The surface this binder covered was mostly one side of a long helix near the target's C-terminus, a strip of leucine, isoleucine and methionine broken by threonines and edged with charged side chains. The target was a peptidase C-terminal archaeal/bacterial domain-containing protein from Cyanobacteriota. Every structure and binding outcome I describe was computed rather than measured.

The target had this sequence: MAADDRLSSARNVGVLKGMRTFRNSVGLRDKNDYYAFSITKRSNFNLLLNGLQNNVDISLIQNGQAIASSSRKNRNLERIASTLEAGTYYVRVYQKRGGSKYQLSLKATPLVQSISPDQPISPDQPTSADLFYNNVFLSGTAAAYDCGLNNNPTSCLKFQDVSSILFSGCGQGNQIACSLLLELTEIEATARIIGMIQSF

The starting design was a helical minibinder of 77 residues: SYEKEYKEFILKFADRLLDKVKKKKEEEDDKIYDNIIDILEKHKDKMKGEDDLFYIFGKFIPELSNDEKEKLKDILI

Structure prediction before any mutation:
């Protein structure tokens, strides 16, 4: 708690590979939780904050500056998606009013690097098409959730745009696009159920 | 195919949710989940597609207390 209340006291996540999940809380005596992580290769970064009881803001910080933020008025979910270069980053979870529990999920997926003549080609590396569809998917996850939860017109248009791109890739035989389309539409459908629960 | 997998996701939504609720009941040892389980089991066999899923949830959510709704929402999030 106290160890992650300041940037200098951030919880050290270390090198972010795959997904890491943290359960914690913020309150009147612990208004900030900070998490420090490193990216070693250019990556698609996705952050999900859920399990909220009250409004909680979240920021992604590099070099002491917030480079992305999420501060939605609904209390159900905060997301940040970004392409991050190699470097050290911080996540700030900030409560403005009351206390809140939360679950923080951080995910980094390395992007395809330029192939040099001296480096072996690895079959484990994603293709450029895989990276494209992953970036498209990540750009649409918050909109899919908001469309399902709130029926927000702007979010639903974004969800439709992203879905159309993934659908086209899937129809052309790209299996990653098929899987990402499924995941995106599952997010929207699940958010619709959550919205029903909230509306009584 | 995407369409087949989405249809399966929808058809099995209640079963997957029921499994998660039963797991939470075991983890927390809390009887609040018993009514959620009973209601889900009562309604799950009526789901035949996407329209049925949202129709059925619209019918069973009012049977839940506010505390039960919070627990269910936390599981879905």
């Amino acid at each position: 708690m106290a160890a992650d209340d300041r940037l200098s006291s951030a919880r050290n996540v270390g090198v972010l590979k795959g997904m890491r999940t943290f359960r914690n809380s913020v309150g009147l005596r612990d208004k900030n939780d900070y998490y420090a992580f490193s990216i070693t290769k250019r990556s698609n970064f996705n952050l999900l904050l859920n399990g909220l009881q009250n409004n909680v803001d979240i920021s992604l910080i590099q070099n002491g500056q917030a480079i992305a933020s999420s501060s939605r008025k609904n209390r159900n979910l905060e997301r940040i998606a970004s392409t991050l270069e190699a470097g050290t980053y911080y996540v700030r979870v900030y409560q403005k009013r009351g206390g809140s529990k939360y679950q923080l999920s951080l995910k980094a997926t390395p992007l395809v690097q330029s192939i040099s003549p001296d480096q072996p080609i690895s079959p484990d590396q994603p293709t450029s098409a895989d990276l494209f569809y992953n970036n498209v998917f990540l750009s649409g996850t918050a909109a899919a959730y908001d469309c399902g939860l709130n029926n927000n017109p702007t979010s639903c248009l974004k969800f439709q745009d992203v879905s159309s791109i993934l659908f086209s890739g899937c129809g052309q035989g790209n299996q990653i696009a098929c899987s990402l389309l499924l995941e995106l539409t599952e997010i929207e459908a699940t958010a619709r159920i959550i919205g029903m629960i909230q509306s009584f | 195919s995407y369409e087949k997998e989405y249809k399966e996701f929808i058809l099995k939504f209640a079963d997957r949710l029921l499994d998660k609720v039963k797991k939470k009941k075991e983890e927390e040892d809390d009887k609040i989940y018993d009514n959620i389980i009973d209601i889900l089991e009562k309604h799950k066999d009526k789901m035949k597609g996407e329209d049925d899923l949202f129709y059925i949830f619209g019918k069973f959510i009012p049977e839940l207390s506010n505390d039960e709704k919070e627990k269910l929402k936390d599981i879905l999030i």

Substitutions were always in the binder. Any residue numbered above 77 belonged to the target, and I will say when a lower one did too. At the outset, the binder's first helix lay against Leu181, Leu182 and Thr185, while its third and fourth helices covered the stretch around Ile193, Met196 and Ile197. Each trial was made from, and compared with, the best design so far, which I call the template.

Trial 1 was Leu76Tyr, near the end of the fourth helix, where the leucine had rested on Ile194. Predicted binding was reduced. The variant could not be placed on the target with confidence, so I can only suggest that a rigid ring with a hydroxyl fitted this hydrophobic spot less well than leucine.

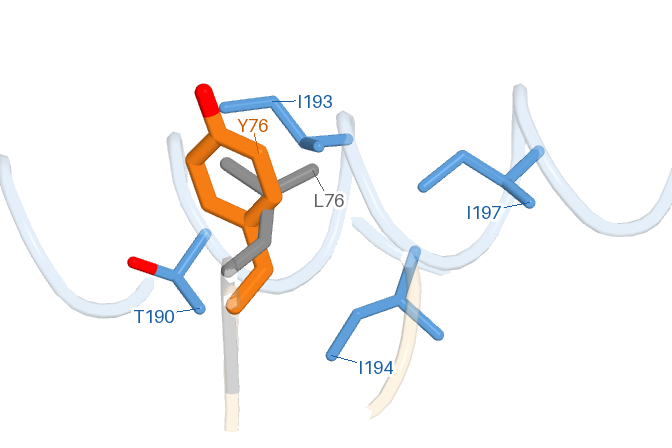
Leu76Tyr is shown by target Thr190, Ile193, Ile194 and Ile197, with the old side chain gray, the new one orange and target residues blue. The close-ups each come from a single predicted structure, whose polar contacts are dashed; only those that persist from model to model count as bonds in the text.

Trial 2 combined Tyr6His + Phe9Tyr + Leu76His. In the first helix, Tyr6 had touched Leu182 and Thr185, and Phe9 had touched Glu186; Leu76 lay on Ile194. Predicted binding was greatly reduced, and no reliable arrangement emerged. Making both ends of the interface more polar may have cost too much hydrophobic contact.

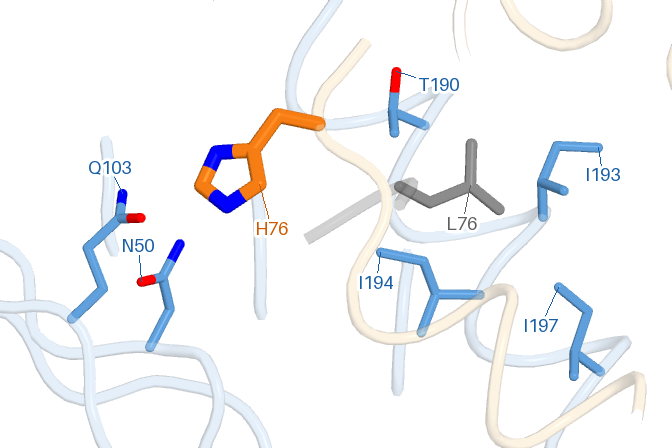
Leu76His is overlaid on the template's pose, near target Thr190, Ile193, Ile194 and Ile197.

Trial 3 changed the third helix with Phe54Asn + Ile61Gln + Pro62Ala. Phe54 had spanned Ala189, Arg192, Ile193 and Met196, Ile61 had met Met196 and Ile197, and Pro62 had grazed Phe200. The result was reduced predicted binding. The binder shifted, leaving Asn54 only brushing Arg192 and Met196, Gln61 against Phe200, and Ala62 without a lasting partner. The two amides probably covered the hydrophobic strip poorly.

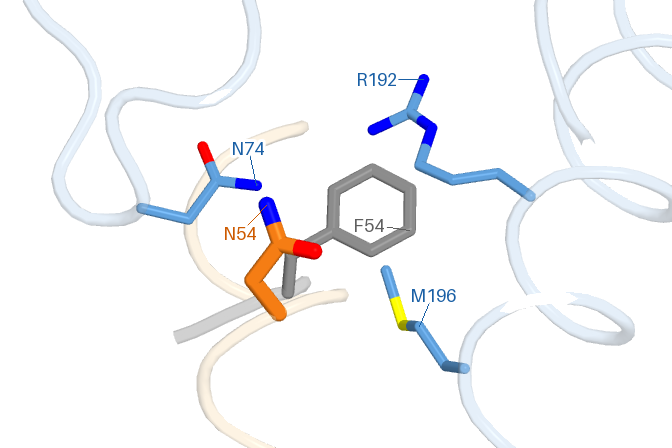
Phe54Asn appears with target Asn74, Arg192 and Met196, the template overlaid on the new pose.

In trial 4, the substitutions were Tyr2Lys + Leu76Asp + Ile77Gln. Tyr2 had lain against Leu181, Leu182 and Thr185, hydrogen bonding to the threonine. Leu76 had covered Ile194, and the terminal Ile77 had touched the target's Asn50, with a backbone hydrogen bond as well. Predicted binding was sharply reduced. There was no trustworthy complex to inspect, but charges are costly to bury, and two had been placed facing hydrophobic side chains.

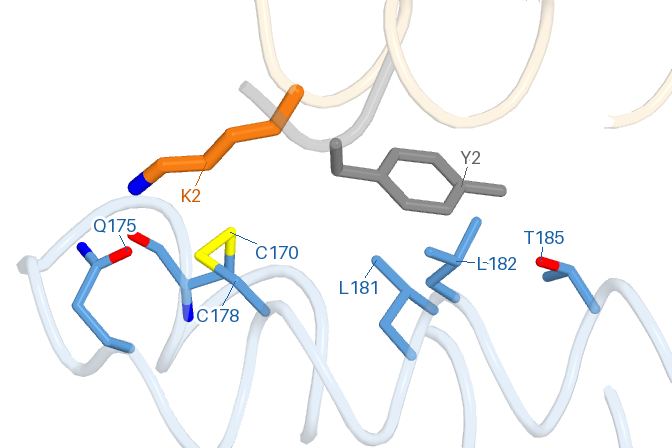
Tyr2Lys is overlaid on the template's pose, beside target Leu181, Leu182 and Thr185.

Trial 5, Tyr2Lys + Phe54Leu + Phe57Leu, replaced the tyrosine by Leu181 and Leu182 and both third-helix phenylalanines on Ile193 and Met196. This set strongly reduced predicted binding and left the binder's position uncertain. Leucine kept the hydrophobic character but perhaps lacked the reach of a ring. Alternatively, Lys2, shared with the previous trial, could have been responsible.

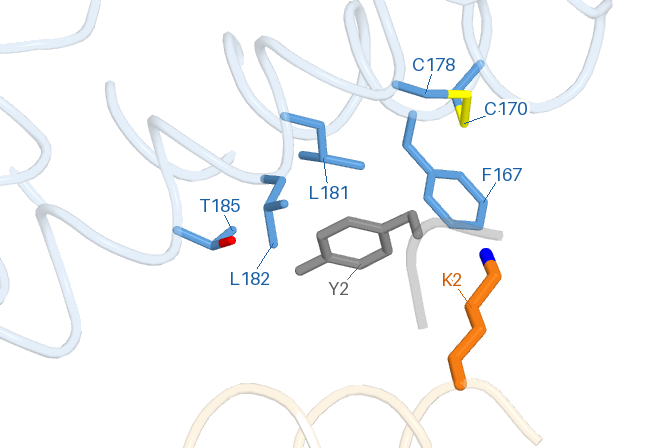
Tyr2Lys is set on the template's pose among target Phe167, Leu181, Leu182 and Thr185.

Trial 6 altered the binder's C-terminal end with Leu72Ile + Leu76Tyr + Ile77Leu. The old residues had touched the target's Ile197, Ile194 and Asn50, respectively. Predicted binding was greatly reduced, with no dependable placement. The drop exceeded that for Leu76Tyr alone, suggesting that even the branching of a side chain mattered at position 72 or 77.

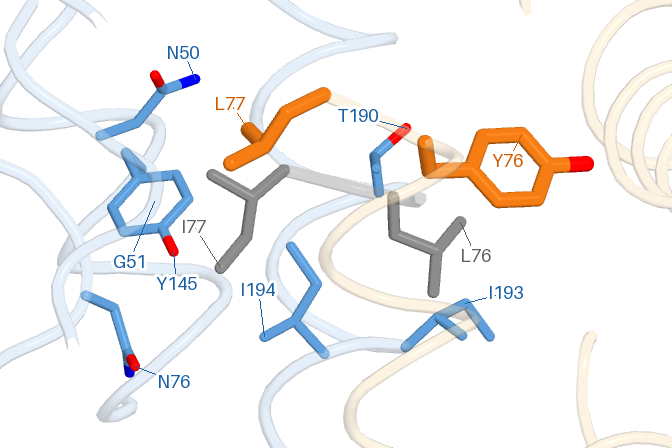
Ile77Leu and Leu76Tyr are overlaid on the template's pose, near target Asn50, Thr190, Ile193 and Ile194.

Trial 7 was Lys4Glu + Phe54Tyr + Leu76Ile. Lys4 had no regular partner on the target, Phe54 had reached from Ala189 to Met196, and Leu76 had met Ile194. Here predicted binding was reduced. In a shifted pose, Glu4 stayed free and Ile76 kept Ile194, but Tyr54 retained only Met196, which Ile61 lost. Thinner coverage by the third helix seemed a likely cause.

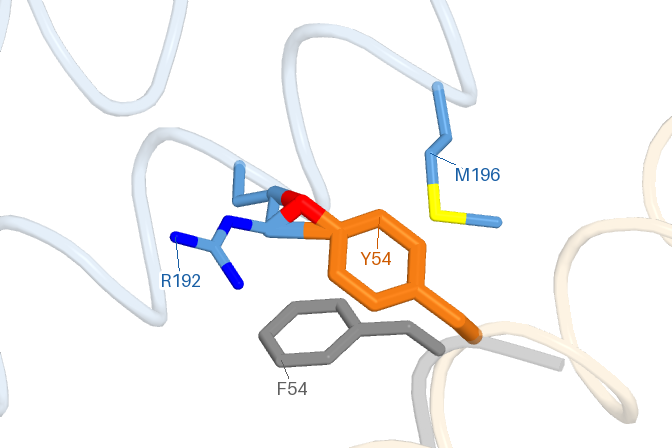
Phe54Tyr appears with target Arg192 and Met196, the template overlaid on the new pose.

Trial 8 made a single substitution, Leu76Phe, at the leucine facing Ile194. It reduced predicted binding, and the complex could not be modelled with confidence. Since phenylalanine and tyrosine had each fared poorly alone, the ring's bulk or shape looked a better explanation than the hydroxyl.

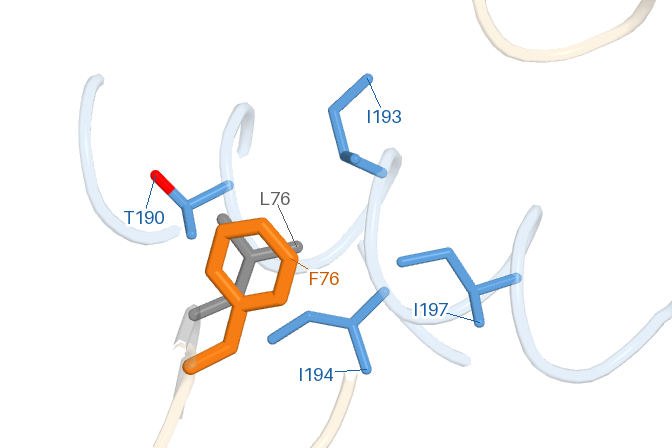
Leu76Phe is set on the template's pose beside target Thr190, Ile193, Ile194 and Ile197.

Trial 9 was Phe9Asn, in the first helix, where the ring had leaned on Glu186. Predicted binding was greatly improved, and this design became the template. The binder shifted, and Asn9 settled against Leu182 and Thr185. Tyr2 left Leu181 and Thr185 for Ser163, Glu5 reached Phe167, and Tyr6 formed a hydrogen bond with Glu188. My reading is that a large ring beside an acidic residue had kept the helix from a better seat, which a small polar side chain allowed.

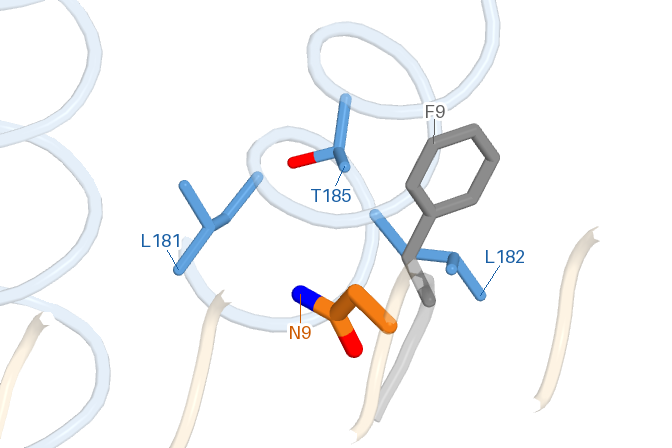
Phe9Asn appears with target Leu181, Leu182 and Thr185, the earlier binder overlaid on the new pose.

With Asn9 carried forward, trial 10 added Phe13Tyr + Phe54Val + Ile61Leu. In the new template, Phe13 of the first helix touched Glu186, Ala189, Thr190 and Ile193. Phe54 touched Ala189, Arg192 and Met196, and Ile61 touched Met196, Ile197 and Phe200. Together, the changes reduced predicted binding. Tyr13 hydrogen bonded to Thr190 and Leu61 kept the same partners, but Val54 no longer reached Ala189, and Lys69 lost Ile197 and a hydrogen bond to the backbone of Phe200. The new bond apparently did not make up for the altered packing.

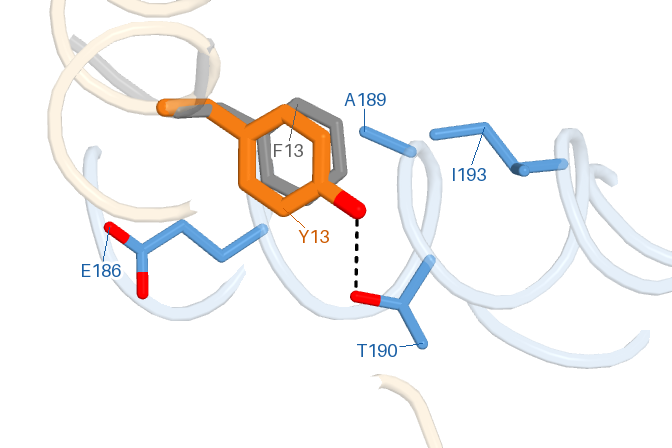
Phe13Tyr appears with target Glu186, Ala189, Thr190 and Ile193, the template overlaid on the new pose.

Trial 11, Ile61Arg, changed only the residue lying across Met196, Ile197 and Phe200. Predicted binding was sharply reduced. Arg61 touched Phe200 and hydrogen bonded to the backbone of Met196, but gave up packing against Met196 and Ile197, while Pro62 lost Phe200. This patch seemed to need hydrophobic cover more than an added polar bond.

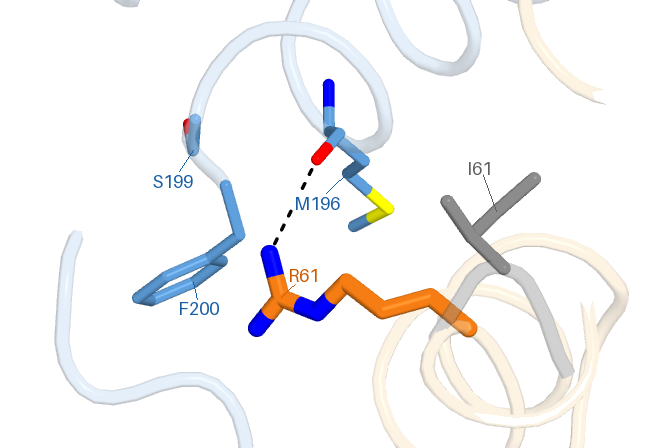
Ile61Arg is drawn in the new pose with target Met196, Ser199 and Phe200.

Trial 12 brought Tyr6Ile + Lys12Tyr + Phe57Val. Tyr6 had contacted Phe159 and Thr185 while bonding to Glu188, Lys12 had rested on Leu182, and Phe57 on Ile193 and Met196. A large reduction in predicted binding followed. The binder moved, and although Tyr12 and Val57 kept their predecessors' partners, Ile6 made no lasting contact. That pointed to the loss of Tyr6, with its ring and hydroxyl, though the substitution was not tested alone.

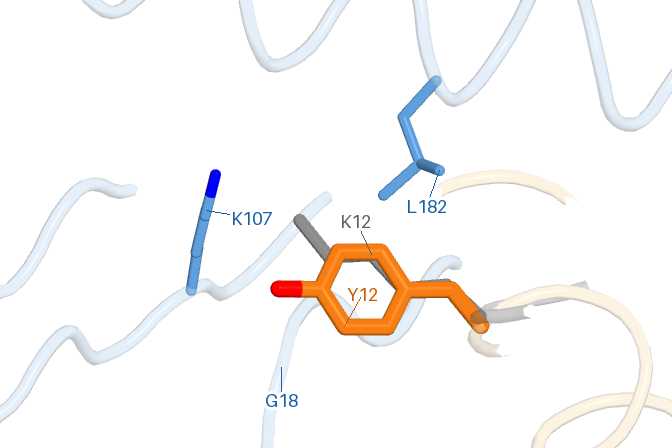
Lys12Tyr is drawn in the new pose with target Gly18, Lys107 and Leu182.

In trial 13, the set was Ser1Thr + Asn9Val + Phe54Tyr. Ser1 had skimmed Phe167, Asn9 had met Leu182 and Thr185, and Phe54 had covered Ala189, Arg192 and Met196. Predicted binding was greatly reduced. Yet all three new residues kept those partners, and Tyr54 added a hydrogen bond to Glu188, so the local contacts did not explain the result. Elsewhere, Lys12 lost Leu182, Phe13 lost Thr190 and Arg16 lost its packing against Glu186, perhaps reflecting a less well seated first helix.

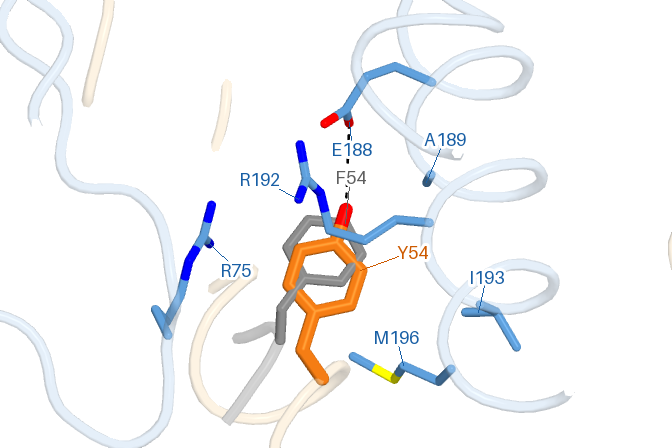
Phe54Tyr is drawn in the new pose with target Glu188, Ala189, Arg192 and Met196.

Trial 14 introduced three aspartates, Glu5Asp + Phe54Asp + Pro62Asp. Glu5 had touched Phe167, Phe54 the patch around Arg192, and Pro62 the terminal Phe200. Predicted binding was essentially unchanged, and the template stayed. Asp5 kept Phe167, Asp62 came away from the target, and Asp54 formed a salt bridge with Arg192. That charge pair may have offset the lost ring, helped by new contacts from the binder's Asp52 and Tyr55 to the target's Arg72 and Asn74.

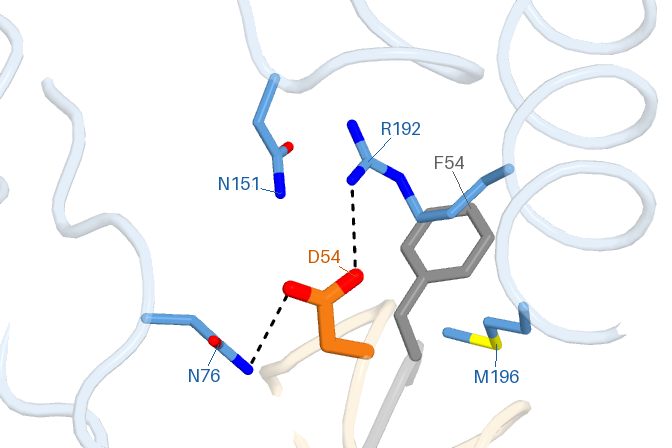
Phe54Asp appears with target Arg192 and Met196, the template overlaid on the new pose.

Trial 15 was Leu72Glu, at the fourth-helix leucine resting on Ile197. This one substitution greatly reduced predicted binding and left no credible pose. A carboxylate facing isoleucine would have had to shed water without gaining a polar partner, which was the likely penalty.

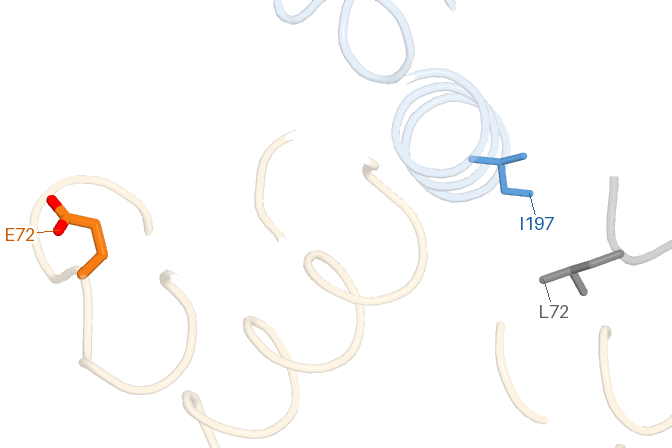
Leu72Glu is overlaid on the template's pose, facing target Ile197.

Trial 16 combined Ser1Asp + Asn9Asp + Pro62Asp. Ser1 had lightly touched Phe167, Asn9 had sat against Leu182 and Thr185, and Pro62 against Phe200. Predicted binding remained about the same, so none was carried forward. Each aspartate kept its predecessor's contacts. Aspartate is close to asparagine in size and shape, which fitted the idea that position 9 favored a small polar residue.

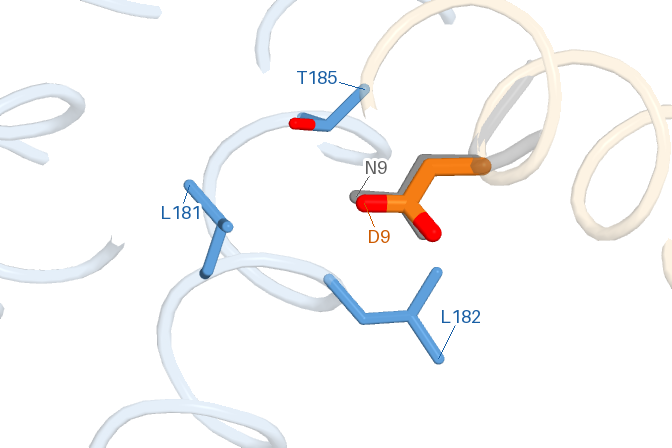
Asn9Asp is drawn in the new pose with target Leu181, Leu182 and Thr185.

Trial 17 was Glu5Met + Pro62Ser + Lys69Arg. Glu5 had contacted Phe167 and Pro62 had contacted Phe200, while Lys69, in the fourth helix, had lain on Ile197 and bonded to the backbone of Phe200. Predicted binding was improved, and all three entered the template. Met5 reached Cys170 and Leu181 as well as Phe167, Ser62 kept Phe200, and Arg69 lay along Ile197 and Phe200. Ile61 also gained Ile193, and Leu76 regained Ile194. A flexible, nonpolar methionine plausibly suited its hydrophobic neighbors better than glutamate, but I cannot divide the credit among the three.

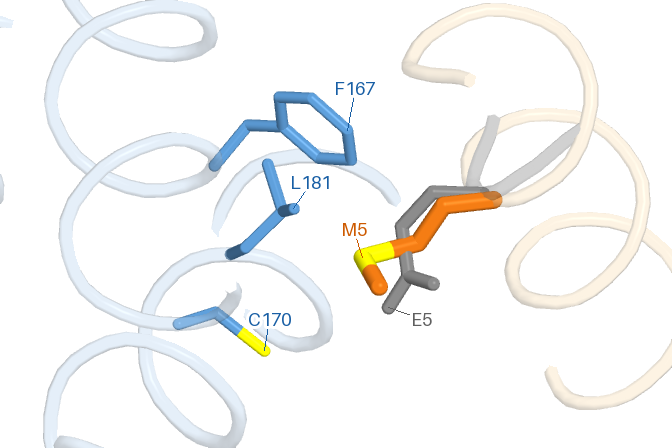
Glu5Met appears with target Phe167, Cys170 and Leu181, the earlier binder overlaid on the new pose.

Trial 18 applied Lys12Asp + Asp51Glu + Arg69Glu to that template. Lys12 had rested on Leu182, the loop residue Asp51 had made a backbone hydrogen bond with the target's Arg72, and Arg69 had covered Ile197 and Phe200. Predicted binding was strongly reduced. Asp12 scarcely reached Leu182, Glu51 had no stable contact, and Glu69 kept only Ile197. The binder's Arg16 also lost a salt bridge with Glu183. The long basic side chains had probably supplied useful packing, and added negative charge near the target's glutamates may have hurt too.

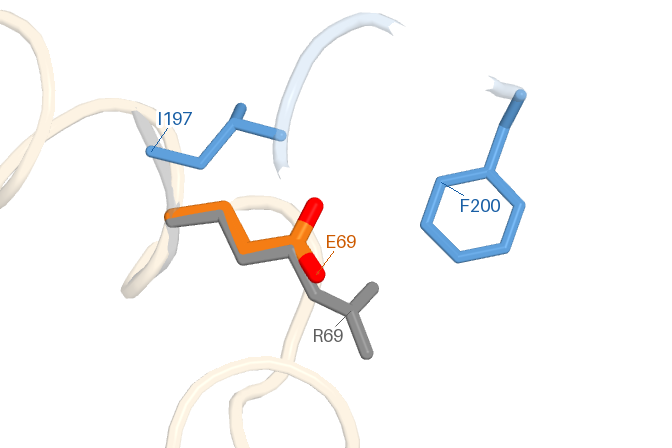
Arg69Glu is drawn in the new pose with target Ile197 and Phe200.

The best design overall was therefore that of trial 17, carrying Glu5Met + Phe9Asn + Pro62Ser + Lys69Arg. Its interface was modelled with confidence, and its predicted binding was greatly improved over the start.

This was its sequence: SYEKMYKENILKFADRLLDKVKKKKEEEDDKIYDNIIDILEKHKDKMKGEDDLFYIFGKFISELSNDEREKLKDILI

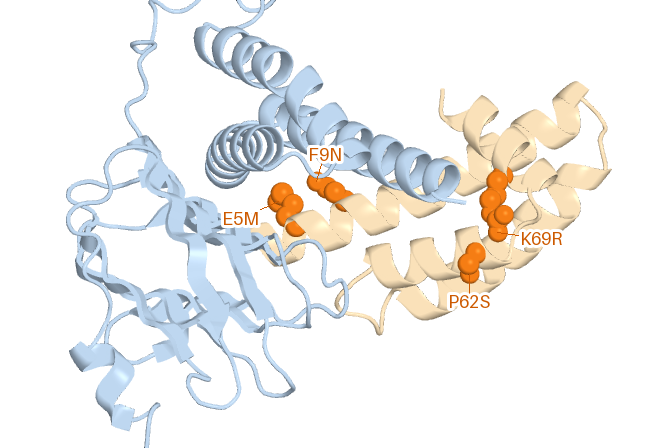
The whole final complex shows the target in pale blue and the binder in pale orange, with side chains that differ from the start as orange spheres.

So what did this target want from a binder? Along the first helix, the predictions favored a small polar residue at position 9, against Leu182 and Thr185, the only gain traced to a single substitution. Around it, the best design had Tyr2 and a hydrophobic Met5 by Phe167, Tyr6 bonded to Glu188, Phe13 over Ala189 and Ile193, and Arg16 paired with Glu183 and Glu186.

Over the stretch from Ile193 to Phe200, the predictions favored hydrophobic cover from Phe57, Ile61, Leu72 and Leu76, with a long basic side chain at position 69. Position 54 kept its phenylalanine, although an aspartate paired with Arg192 was tolerated in one combination. The clearest things to avoid were arginine at 61, glutamate at 72 and aromatic rings at 76. Combined substitutions also argued against removing Tyr2 or Tyr6, or putting acids at 12 and 69. In these predictions, a new hydrogen bond was generally a poor trade for well-fitted hydrophobic packing.